The target is a Fic family protein from Eubacteriales: MKSSWDYVVNLSRTNSSDLSKEVICDIHSKVAKDEALIVGGFRNGNIGIAGTVKYNCINSSDLEEVFKADIDKINSIDNLLEKAIIINLWLSYCKFFYDGNKRTARLSSNLILLSNDIGVLSIPARYKVEYNKLMLDFYETLEADEVIKFILEKCITFFHGFNYKKYN

The starting design is a 77-residue minibinder: MKSIKEYFKEILEIIKNAKSIEELKKAFEEAVAVIDYFDTMKYDSLLMEMTRSYMKLDTESYEDVKKEFIELLEKVV

This is the structural model for those sequences.
């Protein structure tokens, strides 16, 4: 959504290399405006066919604990390109929100990339099926190497002068 | 604007009439794009099951995968 992108671009001018729950929830509020059951906050229930919890769906009562445990680890990642990619994977996997989890994940990742003049993460239409297959494998095994490689090679457009190989 | 269920009904009809692996692959690509666009966790299980079925096209019967796609989509339309 253009307005959520504009929000992230503007925020990137004053943001540091770290994320907070408040920032991620603010991004979600722009993404899910008028769409999600809870906007700008974690879900308080599970969504699925007949209430079925997916194999990678965290119980809503655990979301705060999971976020608290994970965010400090993520913010301690020194390699900012790696951090941005991990943020995309982490938010996509955990699904803290009722709707807009993928868009929030991509925008949160792009906040870090833009704040540090690295580039832009976007999943090209021609790669959406392959990306989906790699994400499924990541969800099932928690092995991220192949999906990280794919994102680096196919899904990030680097700004002029950024040395991608320095961070590989 | 079409609802996600209206998109699923269209995709289901395409699959029912599919005559080739190429047509099944295109229908699956459309399903991925639709679910990604709406970005709701409501259909995460559907996406995972369809993806597992799709991956069988390399090693199993086209007719088995077609049948599985139909069964999965019929549950959500």
């Amino acid at each position: 959504m253009k307005s959520s992108w504009d929000y992230v671009v503007n925020l990137s001018r004053t943001n540091s290399s770290d994320l907070s729950k408040e920032v991620i929830c603010d991004i979600h509020s722009k993404v899910a405006k008028d769409e999600a059951l809870i906007v700008g906050g974690f879900r308080n229930g599970n969504i699925g066919i007949a209430g079925t919890v997916k194999y990678n769906c965290i119980n809503s009562s655990d979301l705060e604990e999971v976020f608290k445990a994970d965010i400090d680890k993520i913010n301690s990642i020194d390699n900012l390109l790696e951090k941005a990619i991990i943020i995309n994977l982490w938010l996509s996997y955990c699904k803290f929100f009722y709707d807009g989890n993928k868009r929030t994940a991509r925008l949160s990742s792009n906040l870090i990339l833009l704040s540090n003049d690295i580039g832009v993460l976007s999943i090209p239409a021609r790669y959406k099926v392959e990306y989906n297959k790699l994400m499924l494998d990541f969800y099932e095994t928690l092995e991220a190497d192949e999906v990280i490689k794919f994102i680096l090679e196919k899904c990030i457009t680097f700004f002029h002068g950024f040395n991608y190989k320095k961070y590989n | 604007m079409k609802s996600i269920k209206e998109y699923f009904k269209e995709i289901l009809e395409i699959i029912k009439n599919a005559k080739s692996i190429e047509e099944l692959k295109k229908a699956f690509e459309e399903a991925v794009a639709v679910i990604d666009y709406f970005d709701t966790m409501k259909y995460d299980s559907l996406l995972m099951e369809m993806t597992r079925s799709y991956m069988k096209l390399d090693t199993e019967s086209y007719e088995d995968v077609k049948k599985e796609f139909i069964e999965l989509l019929e549950k959500v339309v």

At the site, the binder's helix 2 lies against target Lys128 and Val129, and its helix 3 meets target Tyr55, Asn132, Lys133, Leu136 and Glu140. The loop between these helices reaches the target stretch from Lys95 to Arg103. All structures and changes in binding described here are predictions, not measurements. Each mutant is compared with the working design, the best so far.

## Mutant 1: S45E

Think of S45E as a predicted downgrade to binding. Binder Ser45, in helix 3, has no steady target contact, yet with glutamate the complex cannot be modeled confidently. A longer, charged side chain may fit poorly here, although no lost contact explains the result.

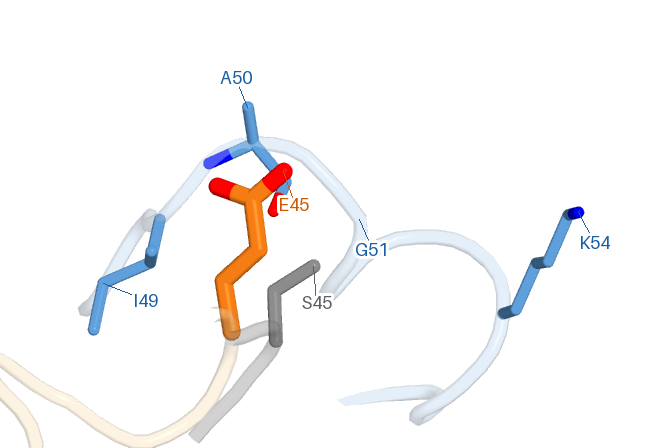
S45E near target Ile49, Ala50 and Lys54, with the old side chain gray, the new one orange and target residues blue. These views use one predicted model apiece and draw its polar contacts as dashes; the description keeps to bonds found in a majority of the models.

## Mutant 2: S45N/Y54M

The S45N/Y54M variant's predicted grip on the target is looser than before. Binder Tyr54, in helix 3, rests against target Val129 and Lys133, and flexible methionine may cover them less well. The mutant's placement is uncertain, however, and either substitution could be responsible.

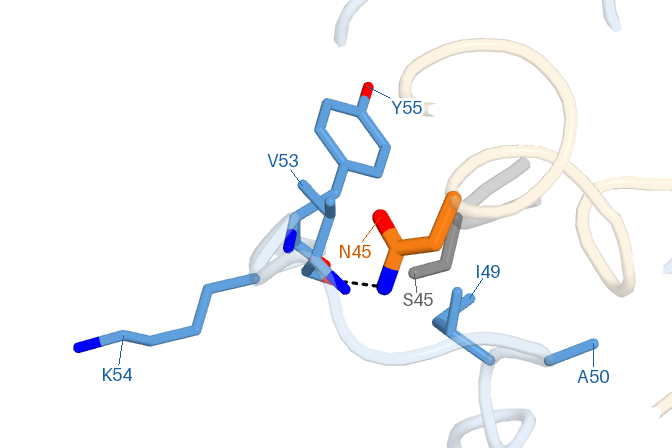
S45N near target Ile49, Ala50 and Tyr55.

## Mutant 3: T51S

The T51S variant is predicted to show weaker binding than the working design. Binder Thr51, in helix 3, hydrogen-bonds to target Asn132 and lies against Lys133 and Leu136. Serine keeps the hydroxyl but yields no reliable model, suggesting that threonine's methyl group matters for packing.

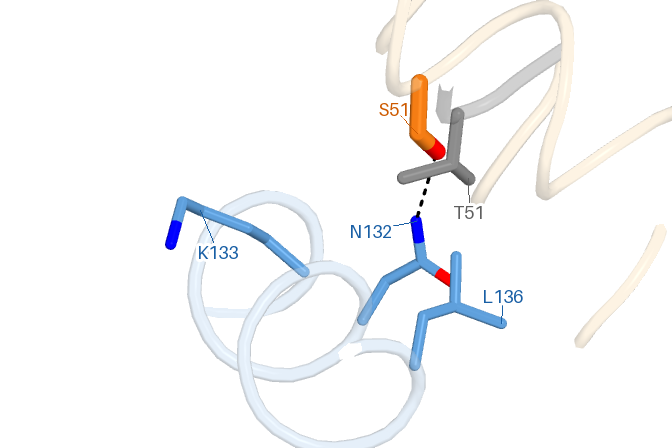
T51S with target Asn132, Lys133 and Leu136.

## Mutant 4: D36S/M48Y

D36S/M48Y is predicted to weaken binding. Binder Asp36, in helix 2, forms salt bridges with target Arg106 and Lys128, while Met48 in helix 3 contacts target Tyr55 and Leu136. Neutral serine cannot form those bridges, but the mutant does not dock convincingly and the two effects cannot be separated.

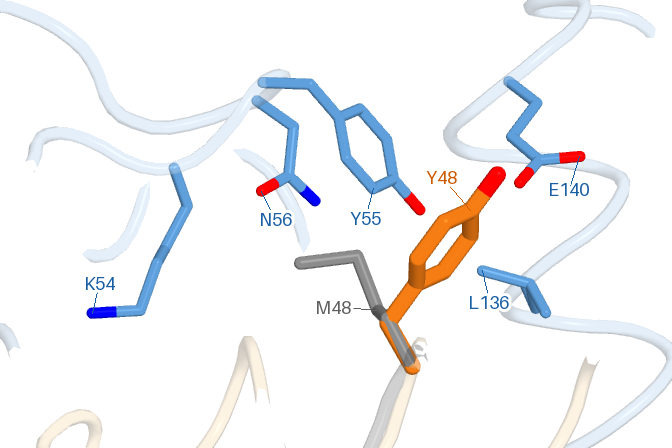
M48Y laid onto the earlier design's pose, near target Tyr55, Leu136 and Glu140.

## Mutant 5: M41F/R52K/Y54V

Modeling suggests that M41F/R52K/Y54V loosens binding. The binder's loop residue Met41 nestles among target Arg43, Ile47, Lys95 and Tyr98, and its Arg52, in helix 3, pairs with target Glu140. The substitutions stiffen the first side chain, shorten the second and remove the ring at binder position 54. No dependable arrangement emerges to show which matters.

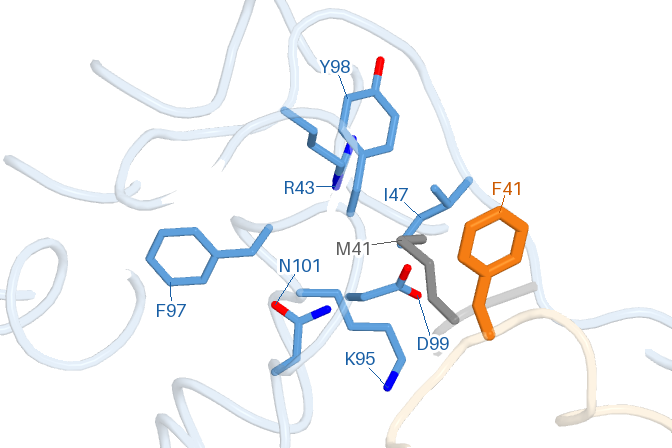
M41F among target Arg43, Ile47, Lys95 and Tyr98.

## Mutant 6: I35V/L47F

Expect I35V/L47F to be a downgrade to binding. Binder Ile35, in helix 2, only grazes target Lys102, while Leu47 in helix 3 rests on target Asn132. Valine could leave a gap or phenylalanine could crowd the interface, but the model is too uncertain to say.

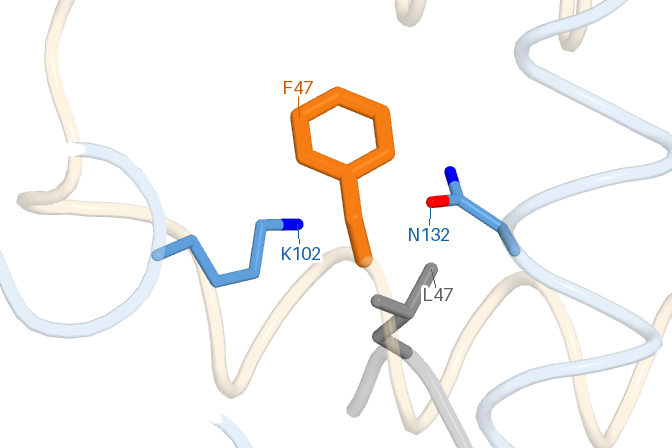
L47F near target Lys102 and Asn132.

## Mutant 7: R52L

The R52L variant's computed grip is looser than the working design's. Leucine cannot replace binder Arg52's salt bridge to target Glu140, and the binder finds no clear position. A wholly nonpolar side chain may be a poor neighbor for that carboxylate.

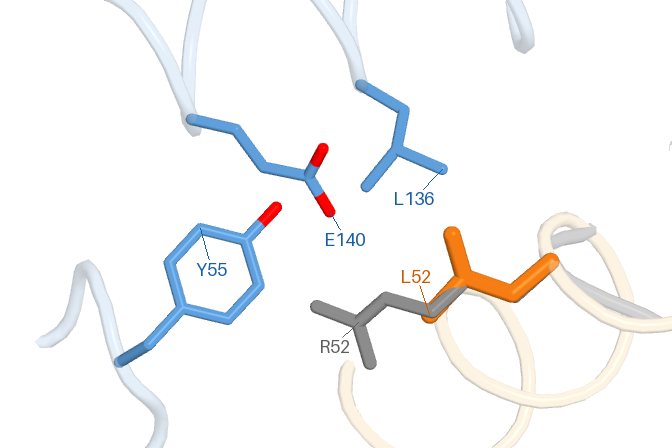
R52L laid onto the earlier design's pose, near target Tyr55, Leu136 and Glu140.

## Mutant 8: T40N/R52Y

T40N/R52Y is expected to bind about as well as the working design. The binder's loop loses the hydrogen bond from Thr40 to target Asp99, and its new Tyr52 merely brushes target Leu136 and Glu140. The Arg52 salt bridge thus appears dispensable in this pairing, perhaps because tyrosine still offers length and a polar tip. With no gain, the starting design stays in place.

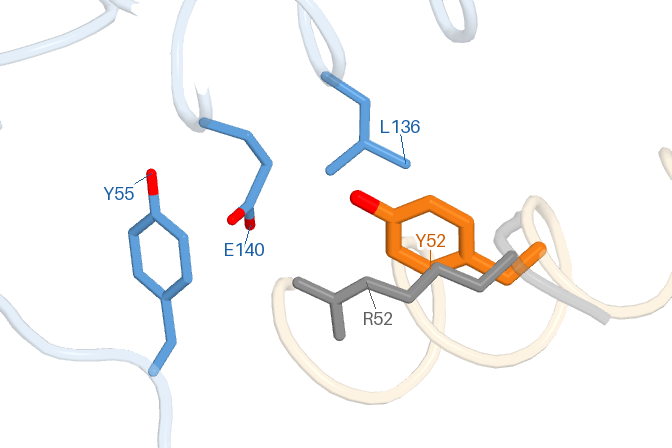
R52Y near target Tyr55, Leu136 and Glu140.

## Mutant 9: M48H

The modeled complex suggests that M48H greatly tightens binding. Binder His48 keeps methionine's contact with target Tyr55 and trades Leu136 for packing and a hydrogen bond with Glu140. A ring bearing an NH donor seems to suit this partly acidic surface, even though binder Tyr54 loses contact with target Lys133. M48H enters the working design.

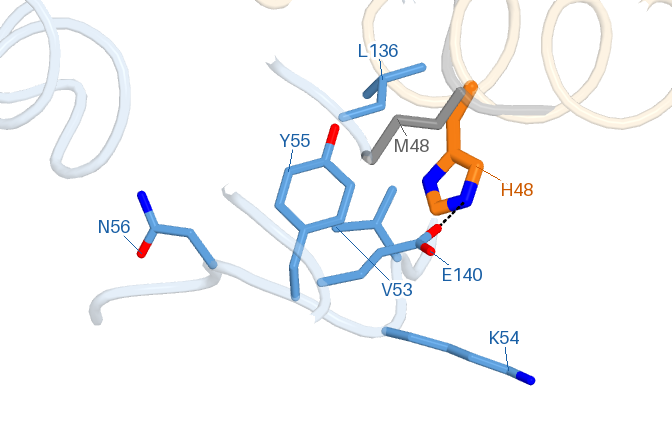
M48H with target Tyr55, Leu136 and Glu140.

## Mutant 10: M41A

Think of M41A as a downgrade to predicted binding. Of binder Met41's partners, alanine reaches only target Ile47, giving up Arg43, Lys95 and Tyr98. The backbone hydrogen bond between binder Tyr37 and target Arg103 also disappears. Methionine's length probably helps seat the loop.

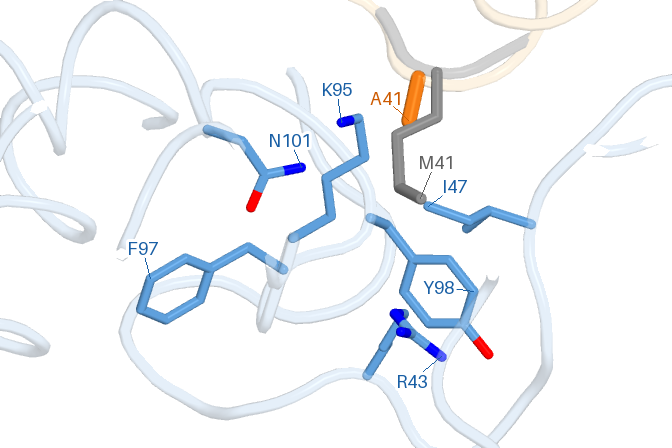
M41A among target Arg43, Ile47, Lys95 and Tyr98.

## Mutant 11: V32Y

The V32Y variant's modeled grip is far looser than before. Binder Val32, in helix 2, fits against target Lys128, Val129 and Asn132. With tyrosine, no credible complex forms, plausibly because the ring is too large for this space.

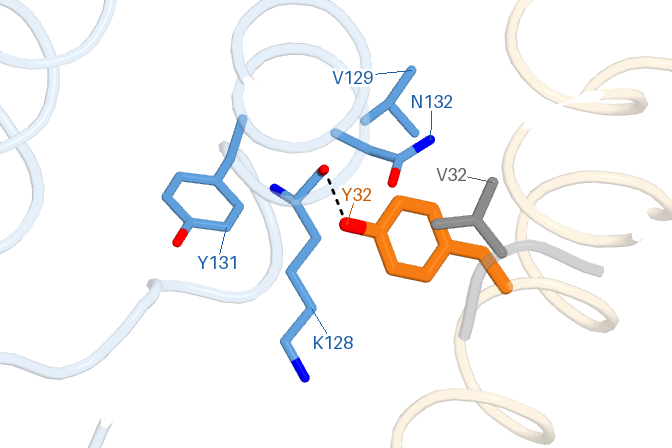
V32Y near target Lys128, Val129 and Asn132.

## Mutant 12: H48W

The H48W variant is predicted to show stronger binding than the working design. Binder Trp48 retains the packing and hydrogen bond with target Glu140, and exchanges Tyr55 for Lys54 and Leu136. Indole preserves an NH donor while adding nonpolar surface, which likely explains the gain. Trp48 is carried forward.

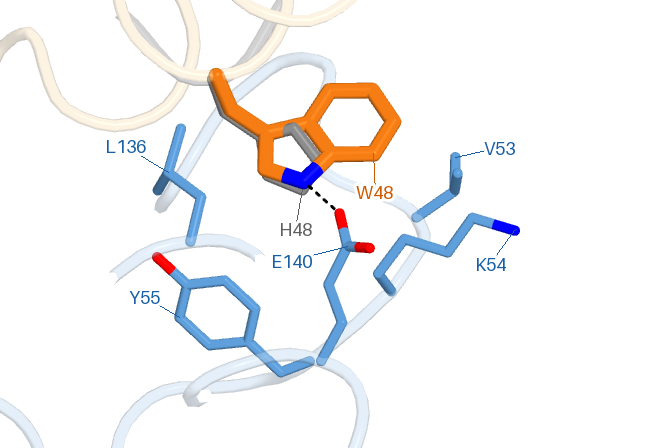
H48W with target Lys54, Leu136 and Glu140.

## Mutant 13: M41S/W48A

M41S/W48A is predicted to weaken binding sharply. It trims two large binder side chains: Met41, here against target Ile47 and Lys95, and Trp48, against target Lys54, Leu136 and Glu140. The docking becomes unreliable, consistent with lost packing, though each substitution's share is unknown.

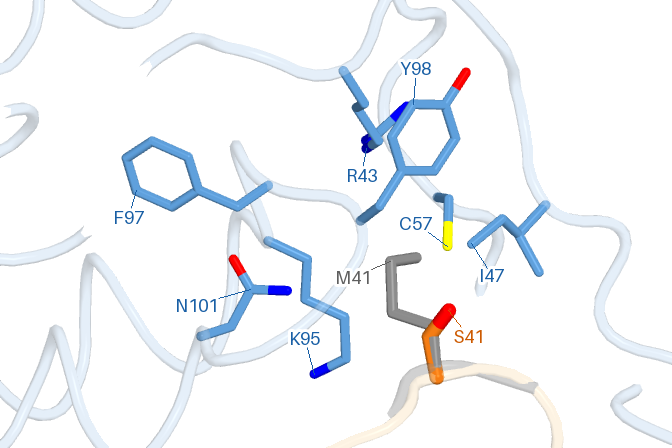
M41S laid onto the earlier design's pose, near target Ile47, Lys95 and Tyr98.

## Mutant 14: E29Q/Y37F/T40V

The model suggests that E29Q/Y37F/T40V greatly loosens binding. In the binder's helix 2, Gln29 still touches target Val129 and Phe37 keeps the backbone bond to target Arg103. Binder Val40, lacking a hydroxyl, loses the hydrogen bond to target Asp99.

Elsewhere, binder Trp48 stops packing against target Glu140, and Arg52 loses a salt bridge to target Asp137. New links from binder Met41 and Asp44 to target Asp99 and Lys102, respectively, apparently do not compensate. No single substitution can be blamed.

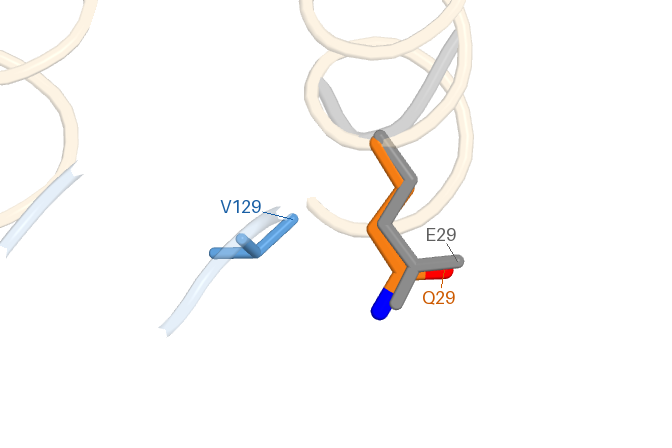
E29Q beside target Val129.

## Mutant 15: A33E/F38Y

Think of A33E/F38Y as a predicted upgrade to binding. In helix 2, binder Ala33 has no steady partner, whereas Glu33 reaches target Lys128 and forms a salt bridge. Binder Tyr38, like the phenylalanine it replaces, only skims target Arg103.

The binder's loop also adjusts: Asp39 gains a salt bridge to target Arg103, and Met41 a backbone bond to target Tyr98, while Thr40 loses its bond to target Asp99. Added charge pairing is a plausible cause, but neither substitution is tested alone. Both join the working design.

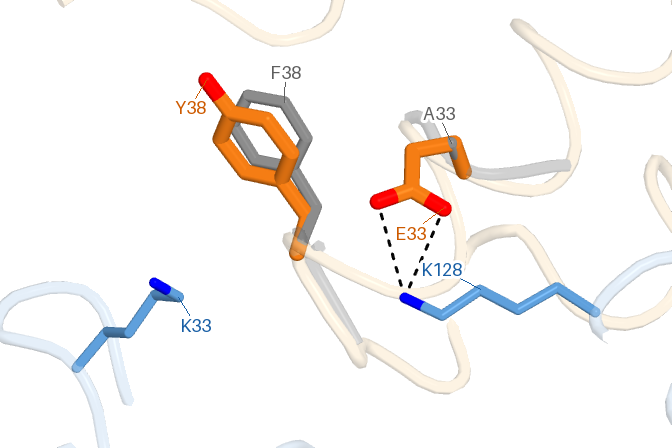
A33E and F38Y with target Lys33 and Lys128.

## Mutant 16: M41E/D44V/S45E

The M41E/D44V/S45E variant's predicted grip is much looser than before. Binder Glu41 gains a salt bridge to target Lys95 and a hydrogen bond to Asn101, but leaves Arg43 and Tyr98. In helix 3, binder Val44 loses aspartate's contacts with target Tyr55 and Lys95, and Glu45 loses serine's hydrogen bond to target Thr52.

Binder Asp39 also loses bonds to the backbone of target Gly100 and Lys102. Together, the substitutions seem to unsettle the loop more than the new contacts repay.

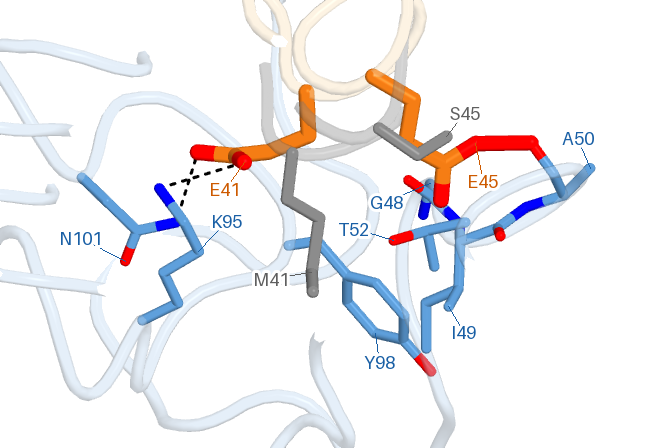
M41E and S45E near target Ile49, Thr52, Lys95 and Tyr98.

## Mutant 17: Y37K/M55E/Y62W

Y37K/M55E/Y62W is expected to show stronger binding than the working design. Binder Glu55, in helix 3, keeps methionine's packing against target Lys133 and adds a salt bridge, despite the like charge of nearby target Asp137. Binder Lys37 loses the backbone bond to target Arg103, and position 62, in helix 4, has no steady contact before or after.

Binder Asp39 gains a bond to the backbone of target Asn101, Thr40 regains target Asp99, and Trp48 reaches target Thr52, although Met41 and Lys42 lose some contacts. The new salt bridge may contribute, but its effect is not isolated. All three substitutions are kept.

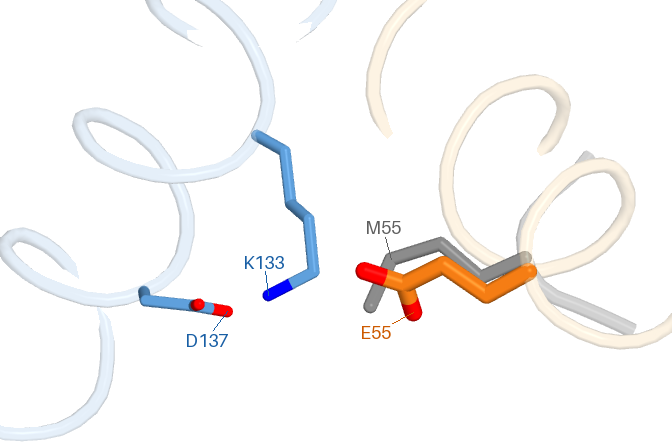
M55E with target Lys133 and Asp137.

## The resulting design

The best design carries A33E/Y37K/F38Y/M48W/M55E/Y62W: MKSIKEYFKEILEIIKNAKSIEELKKAFEEAVEVIDKYDTMKYDSLLWEMTRSYEKLDTESWEDVKKEFIELLEKVV

Its interface is modeled with confidence, and its predicted binding is far stronger than the starting design's.

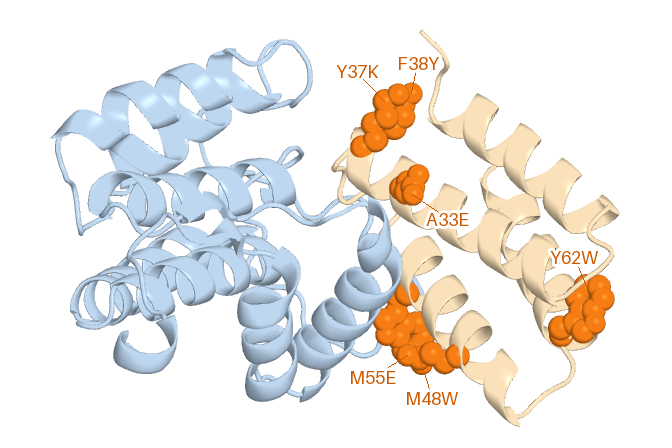
The final complex, with the target pale blue, the binder pale orange and side chains that differ from the start as orange spheres.

The predictions favor a ring with an NH donor at binder position 48, best of all tryptophan, which covers target Thr52 through Tyr55 and Leu136 and hydrogen-bonds to Glu140. They also favor methionine at 41 to pack against target Lys95 and Tyr98, compact valine at 32, and threonine at 51 beside target Asn132.

Acidic binder residues complement the target's basic ones: Asp36 meets Arg106 and Lys128, Glu55 meets Lys133, and Asp39 engages Arg103 and the adjoining backbone. Support for Glu33 is weaker, since its salt bridge is not among the final model's contacts. Binder Arg52 pairs with target Asp137 and Glu140, though tyrosine is tolerated there alongside T40N.

The models argue against shrinking binder residues 41 or 51, and against tyrosine at 32, glutamate at 45 or leucine at 52. They also suggest that an extra salt bridge is a poor trade when it comes with lost packing and backbone hydrogen bonds in the binder's loop.